# A nanobody against a Listeria SPOR domain-containing protein

A phenylalanine on a helical stretch of this Listeria SPOR domain-containing protein offers its ring to a nanobody (VHH), which gathers aliphatic side chains around it. Nearby, a tyrosine extends the aromatic surface, and an asparagine and a glutamine supply hydrogen-bonding partners.

The target sequence, which may be one domain of the protein: MESYVVDIIQDSNKFRVIHKYSCADIPVRENRLILGKFDTPQDALKSAYTNYSQFSLKFRLCPLCTVSEGGSVDEY

The starting nanobody: EVQLVESGGGLVQPGGSLTLSCAASGFTVSDYVMAWYRQAPGKKRELVAGILTPRITSYMDSVKGRFTISRDNAKNSVYLQMNSLRAEDTAVYYCAARDATVNSNSPEYKYWGQGTLVTVSS

Structure prediction before any mutation:
Amino acid sequence: MESYVVDIIQDSNKFRVIHKYSCADIPVRENRLILGKFDTPQDALKSAYTNYSQFSLKFRLCPLCTVSEGGSVDEY
Amino acid sequence: EVQLVESGGGLVQPGGSLTLSCAASGFTVSDYVMAWYRQAPGKKRELVAGILTPRITSYMDSVKGRFTISRDNAKNSVYLQMNSLRAEDTAVYYCAARDATVNSNSPEYKYWGQGTLVTVSS
């Protein structure tokens, strides 16, 4: 399991980016929303949509720290 | 021992304003999703407004533009500013809290105040 945070600041497309806590691009502490521990980035993404559904937020995974091993998602 | 104590309810004329306060103890409001619910007689309790951060808030459609949720971390308190009040806003208003930092699939509000009555009547 790894710890995940949400950057509460929207990107240019209005997504809030989910990072592993170990991410080199992790947002400053005041902009972090602690999401919790998850086995996969996909579980973290699903939990963000579930836990914060009342706020109608959009989330995406950080392309740097949440890439699956070997990029296997791209090779179905 | 977690407590939420609402105050500021009362009788007000249509078009009037009230500020509700919710003082929290036993936890830090910035670690929680804080919300205001209301329940009118014979109706189901409904979510009025929520705050995750000062920049991330939500409102039910009928109160958008009239109500503002806010919090004061120094006072460990949450507020609901209610403007342009209508008869339909008459209800008991409850402060509620749920943990914002858990990886739970159960996002239900666990802590509730006693409620404060708001009556909007001409």

All structures and effects described here come from computation, and none from experiment. Numbering runs sequentially along each chain and follows no antibody scheme.

At the outset, binder Val33 in CDR1 and Leu52, Ile56 and Ser58 in CDR2 surround target Phe55. In CDR3, Arg98 and Tyr109 form hydrogen bonds with target Gln54, while the loop's tip reaches target Ile34, Lys37 and Phe38. Each round mutates the working design, the best so far, and is compared with it.

## The CDR3 tip and the edge of CDR2

Round 1 makes V102A, and predicted affinity increases. Valine at the CDR3 tip only grazes target Leu35 and Asn51. Alanine settles among target Leu35, Ser47, Asn51 and Tyr52, and its backbone forms hydrogen bonds with Asn51 and the backbone of Leu35. The smaller side chain probably lets the main chain approach, a gain that seems to outweigh the loss of packing between binder Thr101 and target Ile34. V102A enters the working design.

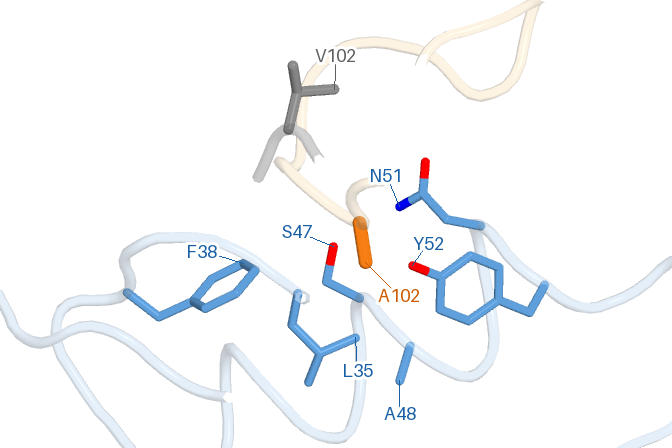
V102A, with the old side chain gray, the new one orange, and target residues including Leu35, Ser47, Asn51 and Tyr52 blue. Each close-up shows one of several predicted models, with close polar atoms joined by dashes; only those that persist from model to model count as bonds in the text.

With S58G in round 2, predicted affinity decreases. In the working design, this CDR2 serine lies against target Phe55 and forms a hydrogen bond with Gln54. Glycine has no hydroxyl and hardly reaches either residue, which plausibly explains the loss. Serine stays.

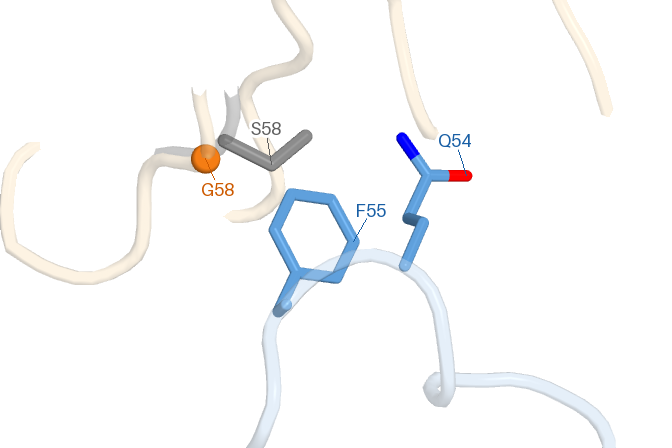
S58G beside target Gln54 and Phe55.

Round 3 combines I51L/S58G/T101V/A102R, and the variant is expected to be a much weaker binder. It yields no reliable model of the complex. The set repeats the unfavorable S58G and puts a long, charged arginine where alanine fits closely, but the loss cannot be assigned to one mutation.

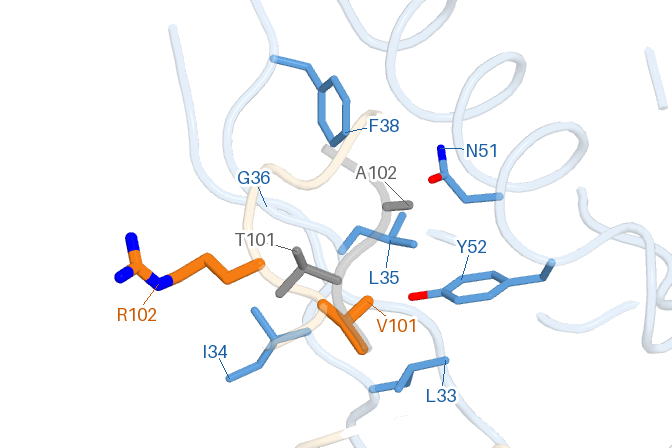
A102R and T101V near target Ile34, Leu35, Asn51 and Tyr52.

V33I/A102V/N103G/K110Q, in round 4, lowers predicted affinity. The restored valine keeps none of alanine's contacts, and Gly103 gives up the asparagine's packing with target Gly36 and its hydrogen bond to the Lys37 backbone. Binder Pro107 also leaves target Asn51. A new bond from binder Arg98 to Asn51 and contact between Ile33 and target Tyr52 apparently do not make up for the detached tip. Binder position 110 has no lasting contact in either form.

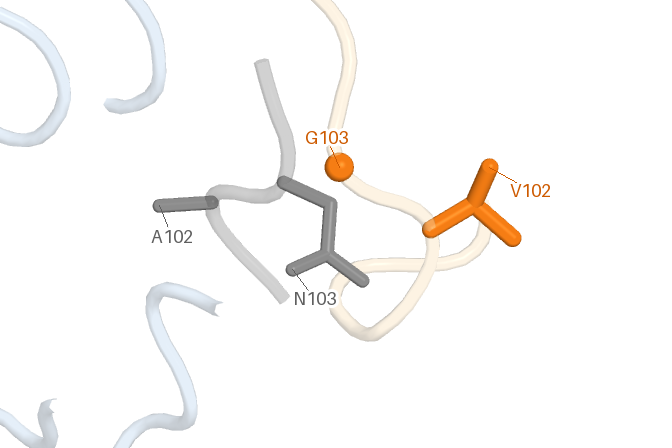
A102V and N103G, with no target residue near enough to draw.

## Around the target's aromatic pair

Round 5 tests V33I alone, and predicted affinity is essentially unchanged. Isoleucine keeps valine's contact with target Phe55 and also reaches Tyr52, so an added contact need not bring a gain. This suggests that the loss in round 4 arises from the other mutations. Val33 stays.

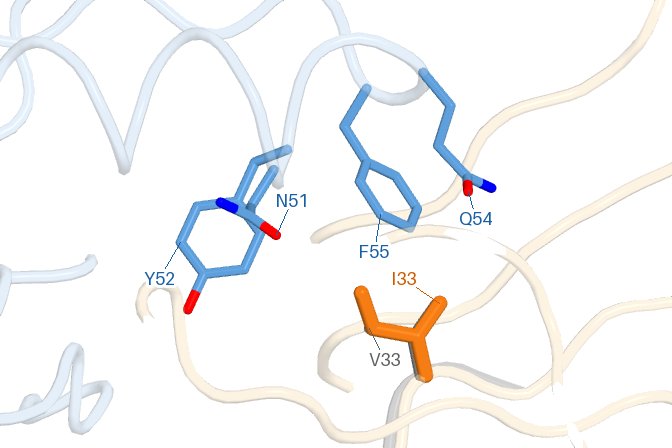
V33I beside target Asn51, Tyr52, Gln54 and Phe55.

Round 6 introduces L52Y, and predicted affinity falls steeply. Binder Leu52 nestles against target Leu33, Tyr52 and Phe55, whereas the tyrosine variant cannot be placed with confidence. A rigid ring with a polar tip may be too large for this hydrophobic patch.

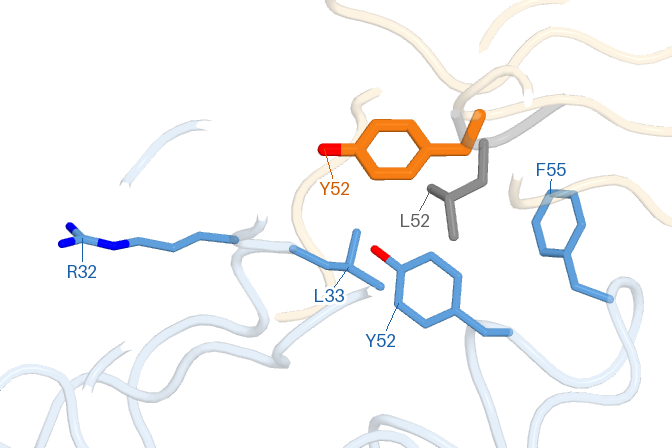
Binder mutation L52Y among target Arg32, Leu33, Tyr52 and Phe55.

The T101W variant of round 7 is expected to be a weaker binder. Threonine in CDR3 only brushes target Ile34, Leu35, Asn51 and Tyr52. Tryptophan rests on target Ile34 and Gly36, and binder Asn103 gains contact with target Phe38. These added contacts do not explain the decrease.

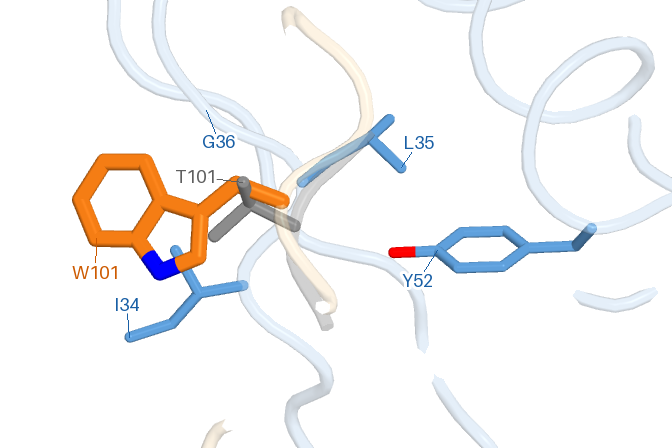
T101W near target Ile34, Leu35, Gly36 and Tyr52.

## Target Gln54, Asn51 and the loops around them

In round 8, Y109L brings a large decrease in predicted affinity. Binder Tyr109 forms a hydrogen bond with target Gln54, which a leucine side chain cannot do, and no dependable binding arrangement emerges. The glutamine's amide seems to need its polar partner, though the lost ring may matter too.

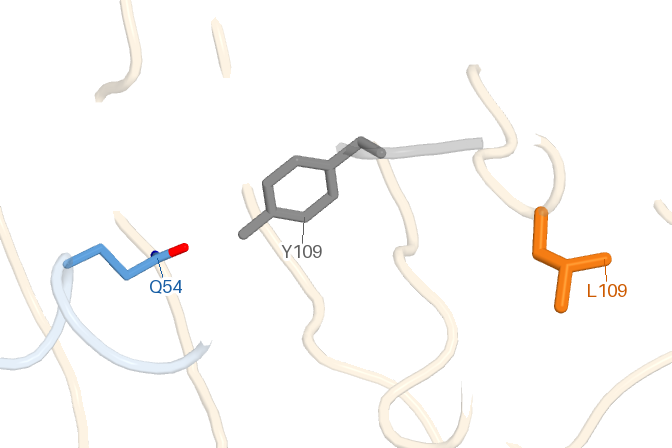
Y109L beside target Gln54.

Round 9 makes I51V/I56V/S58D/S106D, and predicted affinity drops sharply. The variant's position on the target is uncertain, so only the old contacts offer clues. Shortening binder Ile56 could loosen its packing with target Arg16, Phe55 and Leu57, and Asp58 would put a charge beside the Phe55 ring. Binder Ile51 and Ser106 have only glancing contacts to lose. The separate effects remain unknown.

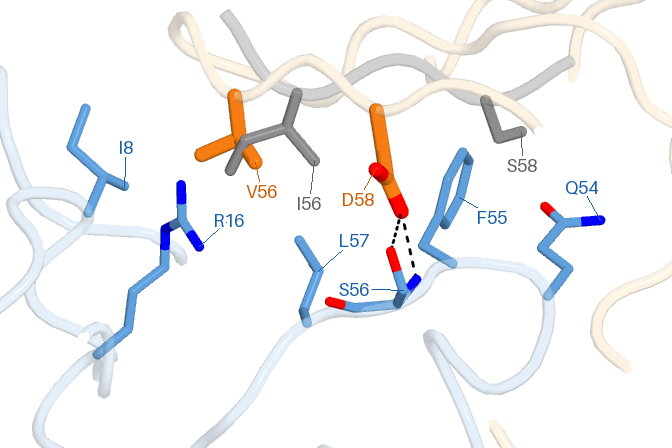
I56V and S58D near target Arg16, Gln54, Phe55 and Leu57.

V33L/L52Y/A102L/N103Q, in round 10, is expected to give a far weaker binder. Each mutation enlarges a side chain already touching the target, and no credible complex is obtained. Crowding is a reasonable inference, although L52Y is so damaging alone that little can be learned about its companions.

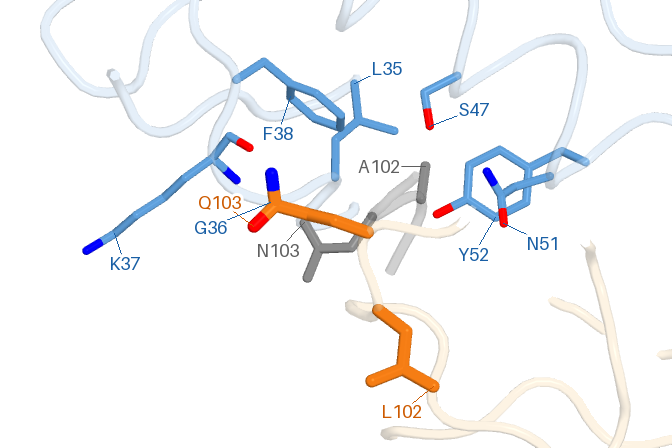
A102L and N103Q near target Leu35, Gly36, Lys37 and Asn51.

With T57M/T101E/A102W/S104M in round 11, predicted affinity decreases greatly. Neither Glu101 nor Trp102 holds a stable contact, so the packing and backbone hydrogen bonds of binder Ala102 disappear. Met57 skims target Phe55 as threonine does, Met104 skims Ser47 and Asn51, and binder Thr53 gains contact with target Ile8. The release of the CDR3 tip is a likely contributor.

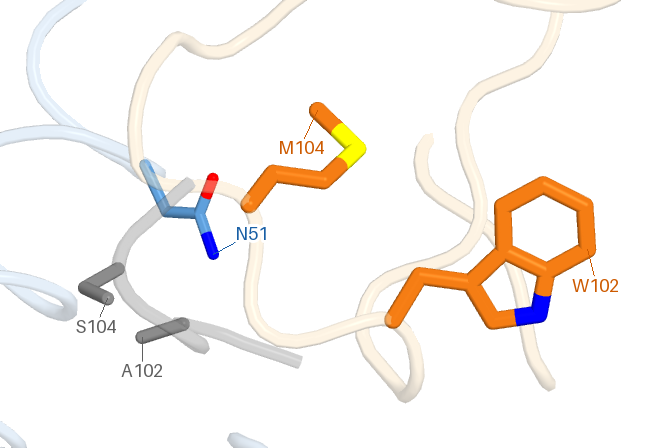
A102W and S104M with target Asn51.

Round 12 tries A102V/N103D/S106T/K110Q, and predicted affinity is much lower. Val102 again fails to engage, and Asp103 retains only a faint touch on target Lys37 in place of a hydrogen bond. Thr106 and Gln110 make no lasting contact, and the backbone of binder Ala100 loses its bond to target Tyr52. New contacts from binder Ser58 to the target Gln54 backbone and from Thr101 to target Ile34 evidently do not compensate.

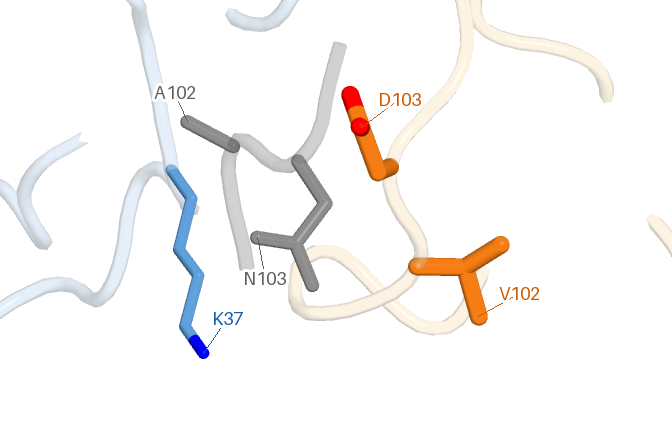
A102V and N103D with target Lys37.

The single mutation R98L in round 13 is expected to make a much weaker binder. Binder Arg98 bridges target Gln54 and the backbone of Asn51 through hydrogen bonds. Leucine's side chain can supply neither, and the variant has no trustworthy modelled pose. Together with Y109L, this points to polar recognition around Gln54 as an anchor. The working design still carries only V102A.

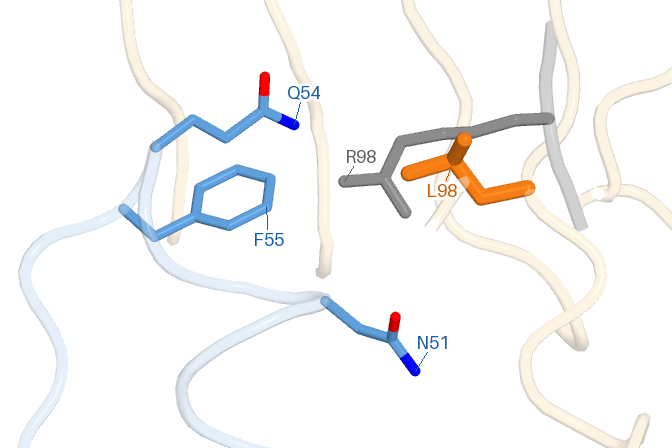
R98L beside target Asn51, Gln54 and Phe55.

## The hydrophobic patch and the CDR3 tip

Round 14 combines L52I/D99K/T101V/N103G, and the result is expected to be a stronger binder. Ile52 meets the same target residues as leucine, Leu33, Tyr52 and Phe55, but the nanobody shifts. In its framework, Tyr37 gains a hydrogen bond to target Gln54 and Leu47 reaches Phe55, while Pro54 in CDR2 meets target Ile8. Lys99 lightly touches target Asn51, where aspartate has no lasting contact, and the Val101 backbone forms a hydrogen bond with that asparagine.

In exchange, binder Ile56 leaves target Phe55, Gly103 disengages, and the backbone bonds from binder Ala100 to target Tyr52 and from Ala102 to target Leu35 are lost. The interface appears to trade grip at the CDR3 tip for contact through the framework and CDR2. This round alone cannot apportion the credit, and all four mutations join the working design.

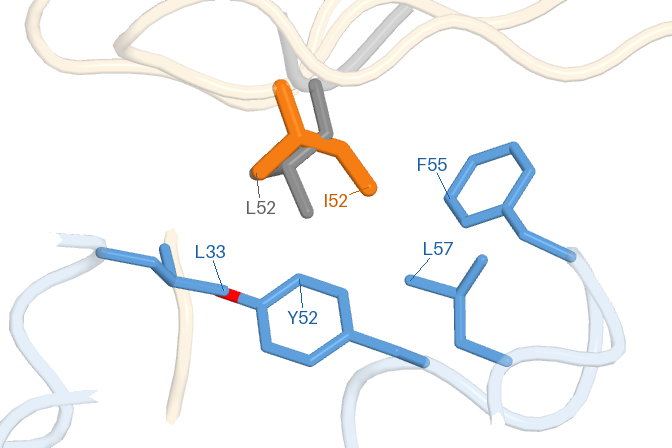
Binder mutation L52I against target Leu33, Tyr52, Phe55 and Leu57.

G103L, in round 15, leaves predicted affinity about where it is. Glycine has no persistent contact, whereas leucine lies against target Phe38, Asp43, Lys46 and Ser47. Much of that surface is polar or charged, so covering it with a hydrocarbon may earn little. Gly103 stays.

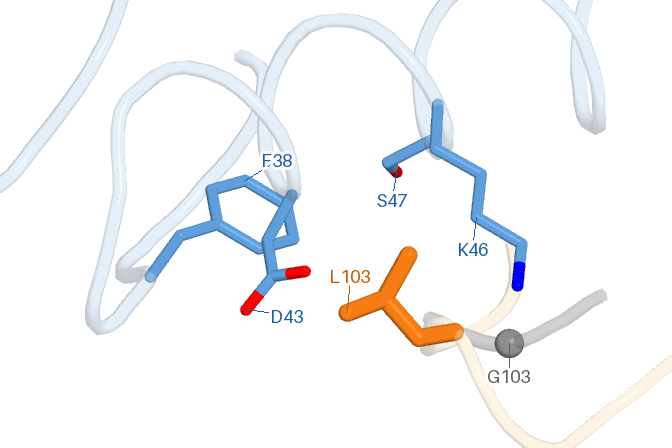
G103L near target Phe38, Asp43, Lys46 and Ser47.

## CDR2 from the target's loops to its aromatic pair

Round 16 makes P54Y, and predicted affinity decreases sharply. Binder Pro54 fits against target Ile8, Arg32 and Leu33. Tyrosine keeps only Ile8 of these and adds a hydrogen bond to target Asn31, while binder Arg55 loses its bond to the target Glu30 backbone. Proline's compact ring may both fit the surface and hold the turn that positions its neighbor.

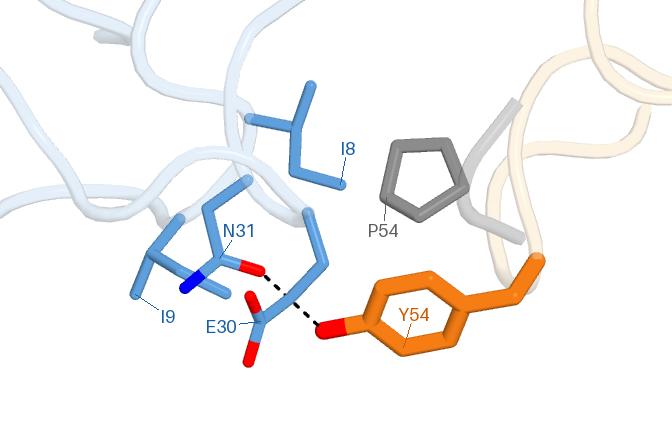
P54Y beside target Ile8, Ile9, Glu30 and Asn31.

The R55P/A102E/G103N/P107A variant of round 17 is expected to be a far weaker binder. Binder Arg55 lies along target Ile8 and forms hydrogen bonds with Asn31 and the Glu30 backbone, and proline retains none of this. Ala107 only grazes target Thr50 and Asn51, where proline sits firmly, and Glu102 and Asn103 find no stable partner. The framework contacts gained in round 14 also vanish, as does that between binder Pro54 and target Arg32. The losses are too widespread to pin on one mutation.

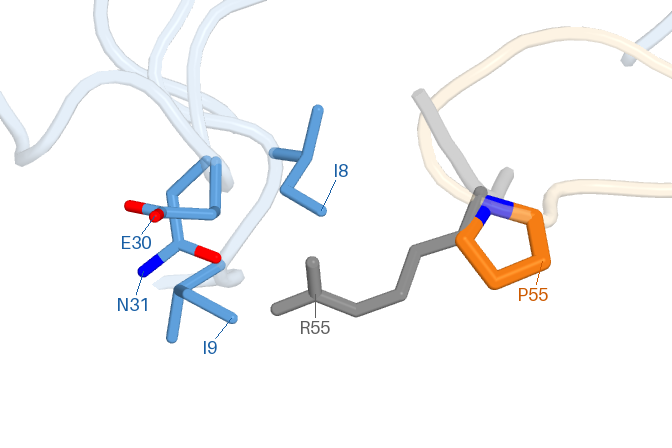
R55P near target Ile8, Ile9, Glu30 and Asn31.

Round 18 applies the reversion I52L, and predicted affinity falls by a wide margin. Leucine still touches target Leu33, Tyr52 and Phe55, but contacts elsewhere largely return to the earlier pattern. Binder Ile56 regains target Phe55, and the Ala100 and Ala102 backbones bond again to target Tyr52 and Asn51. Binder Tyr37, Leu47 and Pro54 lose their gains from round 14. Isoleucine therefore matters in this background, probably because branching closer to the backbone changes how the whole nanobody sits. Ile52 stays.

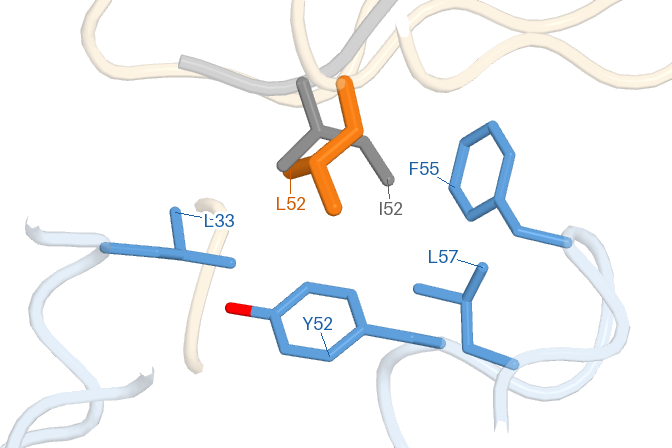
Binder mutation I52L against target Leu33, Tyr52, Phe55 and Leu57.

## The whole interface

The best design is that of round 14, which carries L52I/D99K/T101V/V102A/N103G. It is expected to be a much stronger binder than the starting nanobody, although its modelled interface is only moderately certain.

Its sequence: EVQLVESGGGLVQPGGSLTLSCAASGFTVSDYVMAWYRQAPGKKRELVAGIITPRITSYMDSVKGRFTISRDNAKNSVYLQMNSLRAEDTAVYYCAARKAVAGSNSPEYKYWGQGTLVTVSS

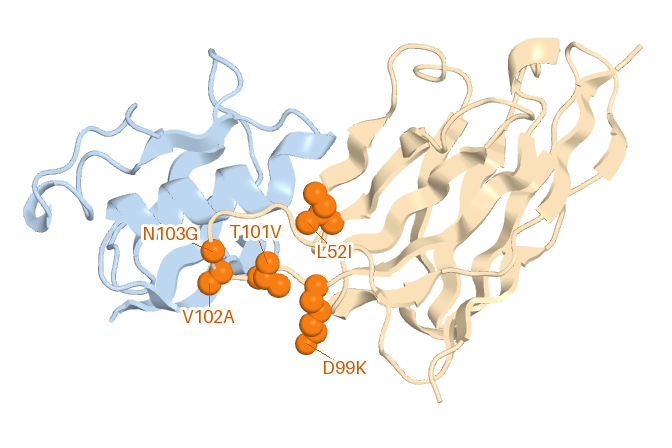
The final complex, with the target pale blue, the binder pale orange, and side chains that differ from the start as orange spheres.

The predictions favor medium-sized aliphatic side chains against target Leu33, Tyr52 and Phe55. Binder position 52 is especially sensitive to shape, preferring isoleucine to leucine in the final design, with Val33, Leu47 and Ser58 completing the surroundings of Phe55. At target Gln54 they favor hydrogen-bonding partners: binder Arg98 and Tyr109, joined by Tyr37. Toward target Ile8, Glu30 and Asn31, they favor a compact proline at binder position 54 and, on less direct evidence, Arg55 and Ile56.

At the CDR3 tip, alanine is favored over valine at position 102 in the earlier pose, and every combination with a larger residue there fares worse. The changes to avoid are tyrosine at binder position 52 or 54, leucine at 98 or 109, glycine at 58 and tryptophan at 101. Extra hydrophobic contact from position 33 or 103 brings no predicted gain, so fit at the hydrophobic patch and hydrogen bonding at target Gln54 appear to count for more than added bulk.